Scientist: What is the target, and where does the nanobody sit on it?

Colleague: It's a GntR-family transcriptional regulator from Oscillospiraceae, perhaps only one domain of it. Proteins of this family typically bind DNA through a winged helix-turn-helix domain. Every structure and every outcome we discuss is computed, not measured. The site combines the N-terminal M1 and I2, helix residues including F20, L23, N26, L41 and E44, and the loop from A28 to P36.
Target sequence: MINIDLTGRVPIYEQICNGFAELIGNGALQENDKLPGARTLAKELGLNPNTVAKAYSRLEHDGIIYSVAGKGCFVAKQKGHIERKLFEDFDAAASAALRAGVTVVELKDRLDALQKEDNK

Scientist: And here is the nanobody we begin from.
Starting sequence: EVQLVESGGGLVEAGGSLRLSCVASGLTLGNRAMAWFRQVPGQEREFVSHIRWSNGHTYYADSVKGRFTISRDNAKNAMYLQMNELKPDDTAVYYCAAPREDTPTPLFISQYGFWGQGTQVTVSS

In silico complex, binder last:
């Protein structure tokens, strides 16, 4: 099941993405399963349809789902894809910060801070 | 008329086993994922496990993984939950549920339109 924390620091569209990634990774959603329409999911979660559409676009860009015109969005074939995508995003962001002059110590401190917030 | 009827609940000592049954009538399950939920008084219903009717694929909540086994008998339109290594924390009313629409993976409890009456499972120390 997908849960949204409106008081959390993680953007809502990312929470949706993470929720689907978890369901796919643990087998609750399988290859070629159809996702709910963006408007339907938005109604169920009490969210703006554009937020759900952004999440679906992110999942499609990452190759986690695919869309078929006039038919909707479907779970794509998974082959370690979710772990690889998470690390790619992390590496890209960390590399950009390092190039901009952020120190390794600063990045480590930010990771520690993020972990503390998740524990709250 | 659609009916889901649970049975097999009872009192059992910690470490023991129980097997729950749910028989569905008046409903063609199709691609539906039938599920077990449980509820402790004063708490929200908690997802336990589901089985996708069309291919038998199973999924479990982390809290029961490795101890509980969901299964189905397509000919009898019945779903089962074998509960092993029971703990006091497993004490709850267990419900069988099916989505109103023919969907292989309901994402929300609100999509489950058919519910049994529940069967009490009590695990003593």
């Amino acid at each position: 099941m997908i849960n949204i924390d409106l008081t959390g620091r993680v953007p809502i569209y990312e929470q949706i993405c993470n929720g689907f990634a978890e369901l796919i990774g643990n087998g609750a959603l399988q290859e070629n399963d159809k996702l709910p329409g963006a408007r339907t999911l938005a109604k169920e979660l009490g969210l703006n349809p554009n937020t759900v559409a952004k999440a679906y676009s992110r999942l499609e860009h990452d190759g986690i789902i695919y869309s078929v015109a006039g038919k909707g969005c479907f779970v794509a074939k998974q082959k370690g894809h979710i772990e690889r995508k998470l690390f790619e995003d992390f590496d890209a962001a960390a590399s950009a910060a390092l190039r901009a002059g952020v120190t390794v110590v600063e990045l480590k401190d930010r990771l520690d801070a993020l972990q503390k917030e998740d524990n709250k | 008329e659609v009916q889901l009827v649970e049975s097999g609940g009872g009192l059992v000592e910690a470490g023991g086993s129980l097997r729950l049954s749910c028989v569905a009538s008046g409903l063609t399950l199709g691609n539906r994922a039938m599920a077990w939920f449980r509820q402790v008084p004063g708490q929200e219903r908690e997802f336990v496990s589901h089985i996708r009717w069309s291919n038998g694929h199973t999924y479990y909540a982390d809290s029961v993984k490795g101890r509980f086994t969901i299964s189905r008998d397509n000919a009898k339109n019945a779903m089962y939950l074998q509960m092993n290594e029971l703990k006091p924390d497993d004490t709850a009313v267990y419900y069988c549920a099916a989505p109103r629409e023919d969907t292989p993976t309901p994402l929300f409890i609100s999509q489950y339109g058919f519910w049994g009456q529940g069967t009490q499972v009590t695990v003593s120390s």

Colleague: In its modelled pose, binder R52 in CDR2 pairs with target D33, and Y59 covers N26 and A28. In CDR3, L107 lies on F20, L29 and P36, F108 meets L41 and E44, and S110 hydrogen-bonds to E44. That design is the first incumbent.

Scientist: The first step makes two substitutions: H to I at position 50 in CDR2, and S to I at position 110 in CDR3. What happens?

Colleague: Predicted affinity falls, so the incumbent stays. H50 only grazes A28, while S110 has that hydrogen bond to E44. Isoleucine's side chain cannot make one, which may be part of the problem. The model finds no reliable pose for the variant, so its new contacts can't be read.

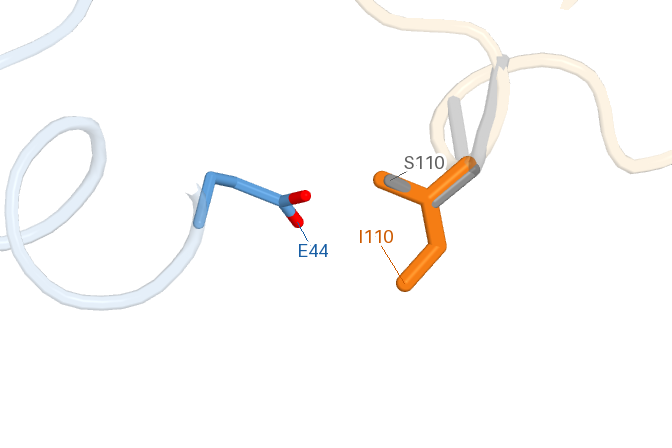
S to I at position 110, laid onto the earlier design's pose, with the old side chain gray, the new one orange and the target's E44 blue. Throughout, dashed lines are the polar contacts of just the one model drawn; some don't hold up in repeat predictions, and the text doesn't count them.

Scientist: Next, two neighbors in CDR3: L to A at position 107 and F to Y at position 108.

Colleague: This one is predicted to bind less well, and the incumbent is kept. L107 covers F20, L29 and P36; alanine is much smaller and probably covers less of that greasy surface. F108 sits on L41 and E44, and tyrosine would bring a hydroxyl there. With no dependable pose, the two effects can't be separated.

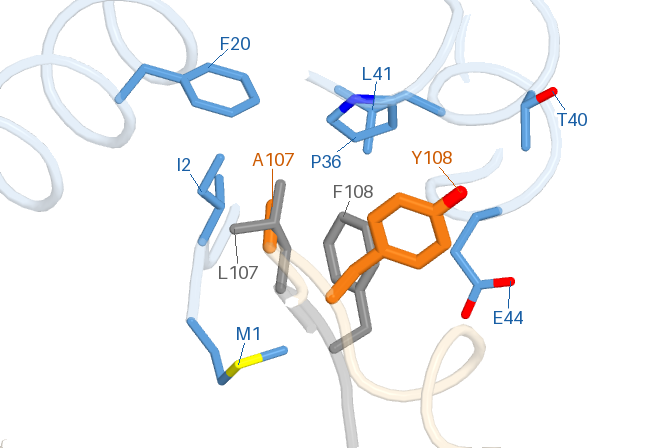
L to A at position 107 and F to Y at position 108, near the target's M1, I2, F20, P36, T40, L41 and E44.

Scientist: Then four at once: Y to W at position 59 in CDR2, plus P to D at 104, S to Y at 110 and Y to N at 112, all in CDR3.

Colleague: Predicted affinity falls again, and nothing is carried forward. Y59 rests on N26 and A28, S110 bonds to E44, and P104 and Y112 have only light contact, with D33 and M1. One plausible cost is D104, which puts a negative charge near the target's own acidic D33. The docking is too uncertain to say which change matters most.

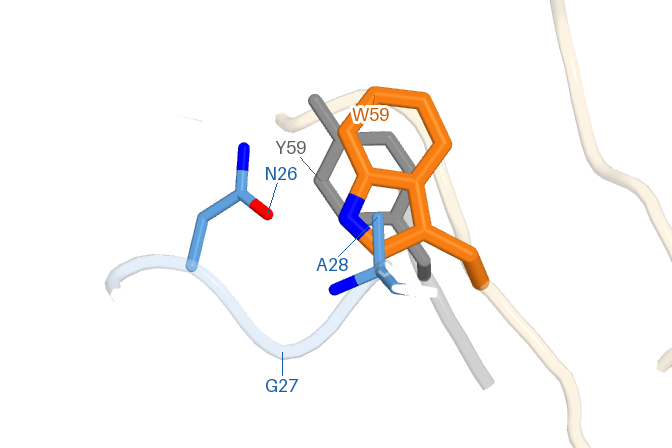
Y to W at position 59, beside the target's N26, G27 and A28.

Scientist: What about R to N at position 52 in CDR2, together with L to W at position 107?

Colleague: The pair lowers predicted affinity, so the incumbent survives. R52 lies against Q30 and forms a salt bridge with D33. Asparagine is uncharged and can't replace that salt bridge, a likely loss. Tryptophan is also far bulkier than the leucine on F20, L29 and P36, but no trustworthy pose shows where it goes.

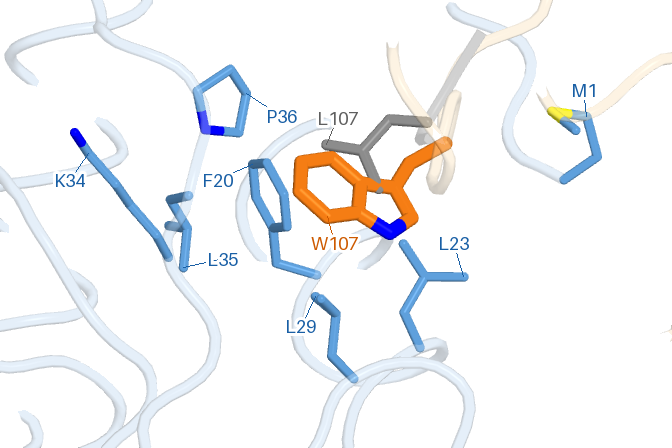
L to W at position 107, near the target's M1, F20, L23, L29, K34, L35 and P36.

Scientist: Position 107 comes up once more, now L to V, with T to S at position 105 in the same loop.

Colleague: Predicted affinity rises, and both substitutions enter the incumbent. T105 had bonded to the backbone of A28 and touched L29; S105 now bonds to K34 and L35. V107 moves to M1, A28 and L29, while F108 gains I2 and E101 gains a salt bridge with K34. N55 and H57 lose their hydrogen bonds to Q30 and G27. Perhaps the slightly smaller side chains let the loop resettle, though the two aren't tested apart.

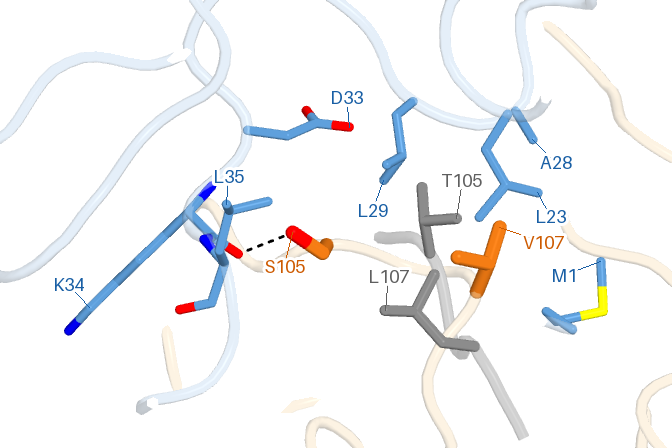
T to S at position 105 and L to V at position 107, near the target's M1, L23, A28, L29, D33, K34 and L35.

Scientist: From there, H to T at position 57 in CDR2 and I to R at position 109 in CDR3?

Colleague: Predicted affinity is essentially unchanged, so the pair isn't adopted. Residue 57 only grazes Q30 either way. R109 keeps both the backbone hydrogen bond to E44 and the contact with it. Arginine's positive charge might be expected to suit acidic E44, but no salt bridge appears, and F108 loses L29.

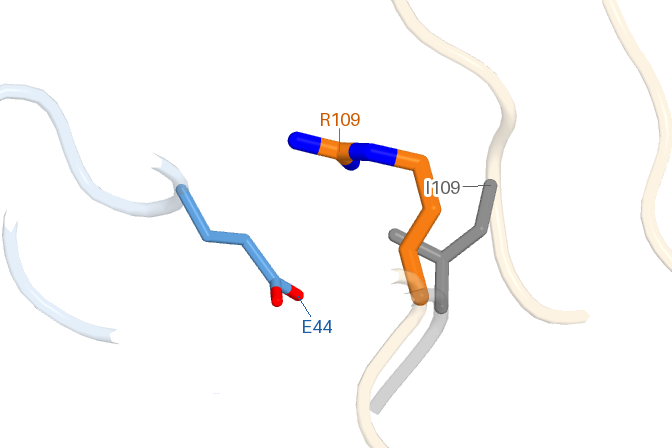
I to R at position 109, beside the target's E44.

Scientist: Four more: Y to D at position 59, P to A at 104, F to G at 108 and S to V at 110.

Colleague: Predicted affinity falls sharply, and the incumbent stands. F108 now reaches I2, F20, L29, P36, L41 and E44, and glycine has no side chain to cover any of them. That is probably a large part of the loss. Y59's contacts with M1, N26 and A28 and S110's side-chain bond to E44 are also at risk, while P104 had little to lose. No pose is reliable enough to divide the blame.

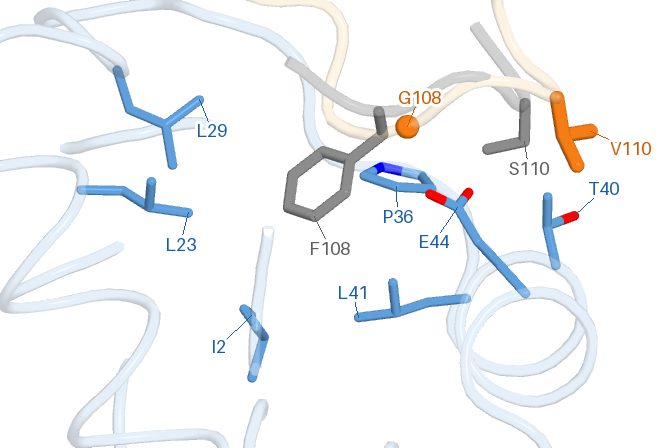
F to G at position 108 and S to V at position 110, laid onto the earlier design's pose near the target's I2, L23, L29, P36, T40, L41 and E44.

Scientist: Now H to Y at position 57, with P to T at position 104.

Colleague: Predicted affinity rises, so Y57 and T104 are carried forward. Y57 still just brushes Q30. T104 settles against K34, where P104 had only light contact, and that may help. Against this, Y59 loses N26 and F108 loses L29, so the contacts explain the gain only partly.

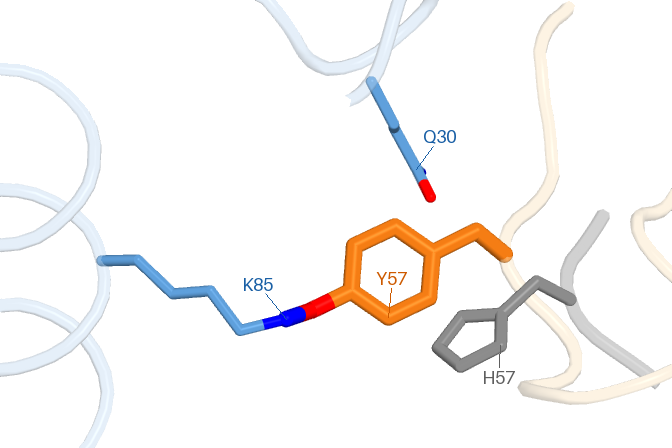
H to Y at position 57, near the target's Q30 and K85.

Scientist: The next step has Y to L at position 57, Y to H at 59, P to Y at 106 and F to H at 108.

Colleague: This is a large predicted loss, and all four are dropped. The binder shifts on the target. H108 abandons I2, F20, P36, L41 and E44 for L45 alone; histidine is smaller and more polar than phenylalanine, so it likely suits that greasy patch less well. R52 loses its contacts with A28 and Q30, and E101 its salt bridge with K34. L57 does gain Q30, without rescuing the design.

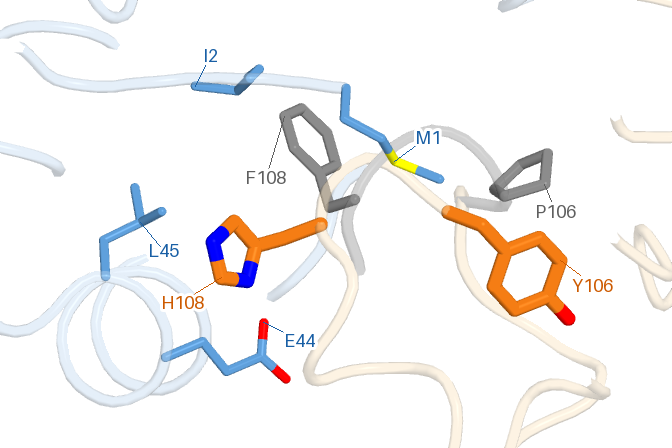
P to Y at position 106 and F to H at position 108, with the old binder laid onto the new pose near the target's M1, I2, E44 and L45.

Scientist: Suppose R becomes S at position 52 and V becomes I at position 107.

Colleague: Predicted affinity drops steeply, leaving the incumbent in place. R52 bonds to the backbone of A28, lies on Q30 and pairs with D33; serine is short and uncharged, so the salt bridge must go. V107 had covered M1, A28 and L29. Isoleucine is only slightly larger, but without a settled pose its share is unknown.

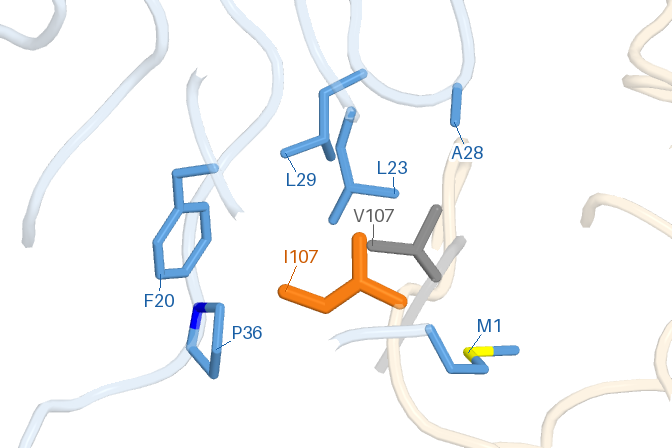
V to I at position 107, near the target's M1, F20, L23, A28, L29 and P36.

Scientist: Two neighbors in CDR3 change next: T to Q at position 103 and T to L at position 104.

Colleague: Predicted affinity rises, and the incumbent takes both. Q103 keeps the backbone pairing with K34 and adds contact with F74. L104 stays on K34, where its larger greasy side chain may cover the carbon chain of that lysine better. Q111 gains a hydrogen bond to K34's backbone, while E101 loses its salt bridge with the same residue.

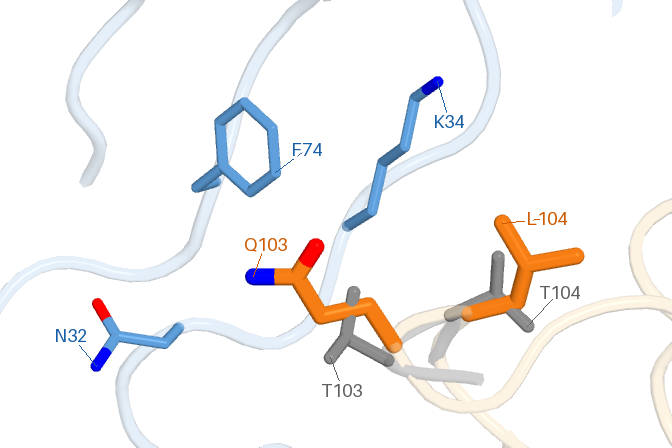
T to Q at position 103 and T to L at position 104, near the target's N32, K34 and F74.

Scientist: Then H to W at position 50 and S to D at 54 in CDR2, with P to L at 99 and D to E at 102 in CDR3.

Colleague: The four together raise predicted affinity and become part of the incumbent. W50 now lies firmly on A28, which H50 only grazed, and its broad aromatic surface is a reasonable explanation. Positions 54, 99 and 102 have no steady contact before or after, so any contribution from them is unexplained. Y59 also regains N26, with a hydrogen bond, and F108 trades I2 for L35.

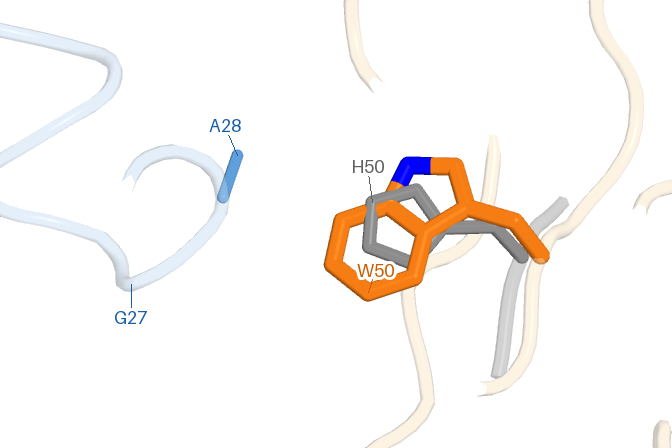
H to W at position 50, beside the target's G27 and A28.

Scientist: Does L to F at position 104, with S to N at position 110, add anything?

Colleague: No, predicted affinity falls and the incumbent remains. F104 still sits on K34. N110 keeps a side-chain hydrogen bond to E44 and touches T40, but the backbone bond to E44 disappears, as does the one from I109. Asparagine's extra size may disturb this tight spot. F108 also loses E44, and Q111 loses P36.

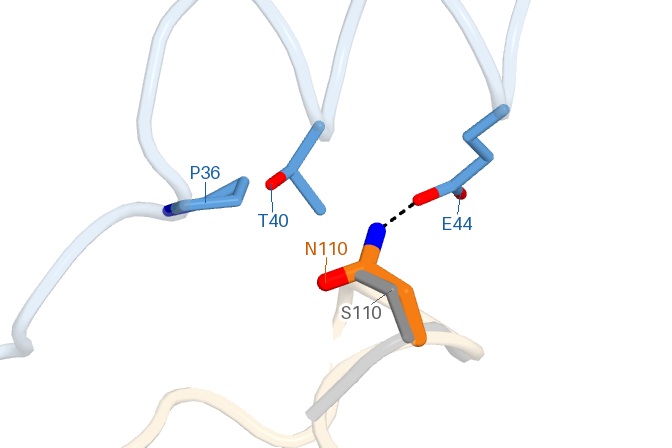
S to N at position 110, near the target's P36, T40 and E44.

Scientist: And the close relatives, L to I at position 104 and S to T at position 110?

Colleague: Predicted affinity falls sharply, so neither is kept. I104 stays on K34, and T110 retains both hydrogen bonds to E44 while adding contact with T40. The only listed loss is F108's contact with L35. The contacts don't account for so large a drop.

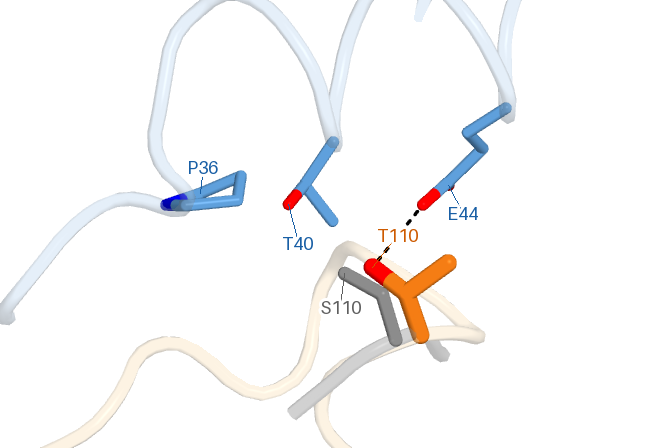
S to T at position 110, near the target's P36, T40 and E44.

Scientist: One more combination: Y to F at position 57, Y to E at 59, L to I at 104 and Q to E at 111.

Colleague: Another sharp predicted fall, and the incumbent holds. Y59 bonds to N26 and covers A28; glutamate swaps its aromatic ring for a negative charge, a likely cost. Q111 bonds to K34's backbone and touches P36, while Y57 does little. With no reliable pose, the damage can't be assigned to one position.

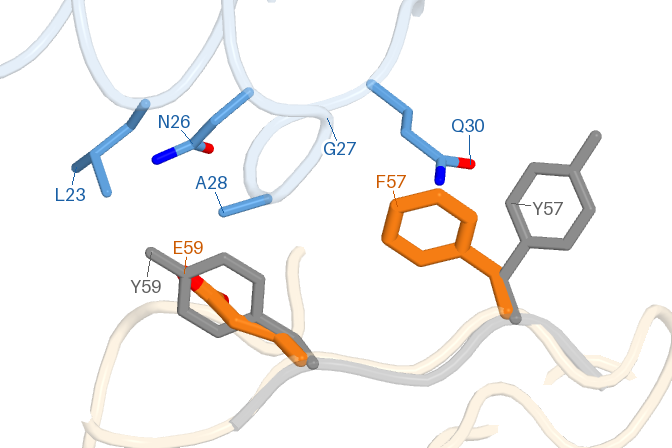
Y to F at position 57 and Y to E at position 59, laid onto the earlier design's pose near the target's L23, N26, G27, A28 and Q30.

Scientist: So which design comes out on top?

Colleague: The incumbent that gained W50, D54, L99 and E102. It also carries Y57, Q103, L104, S105 and V107, and its predicted affinity is far higher than the starting design's.
Final sequence: EVQLVESGGGLVEAGGSLRLSCVASGLTLGNRAMAWFRQVPGQEREFVSWIRWDNGYTYYADSVKGRFTISRDNAKNAMYLQMNELKPDDTAVYYCAALREEQLSPVFISQYGFWGQGTQVTVSS

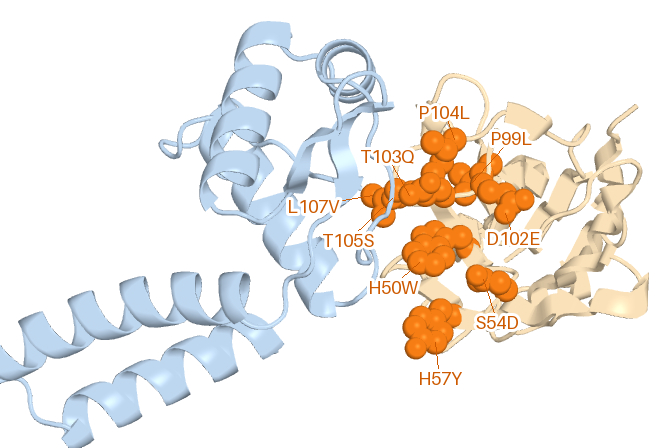
The whole final complex, with the target pale blue, the binder pale orange and the side chains that differ from the start shown as orange spheres.

Scientist: What does this target want from a binder?

Colleague: The predictions favor a large aromatic at position 108, lying across F20, L29, L35, P36 and L41; tyrosine, glycine and histidine all appear in losing combinations. They favor a medium-sized greasy residue at 107, where valine sits on M1, A28 and L29, while alanine, tryptophan and isoleucine appear only in steps that fall.

In CDR2, keep the positive R52 for D33 and Q30, and Y59 for N26 and A28. Every step that replaces either one loses, though always alongside other changes. W50 over A28 looks useful, but it arrived in a group.

Along K34, Q103, L104, S105 and Q111 work as a set. At 104, threonine and then leucine came in with gains, while aspartate, alanine, phenylalanine and isoleucine came with losses. At 110, keep the small, polar serine facing E44: every replacement is larger, and every one sits in a losing step, even threonine with its hydrogen bonds intact.

What to avoid, then, is removing the charge at 52, putting acids at 59, or shrinking or polarizing 108. Because nearly every step mixes substitutions, these are leanings, and single changes would be needed to confirm them.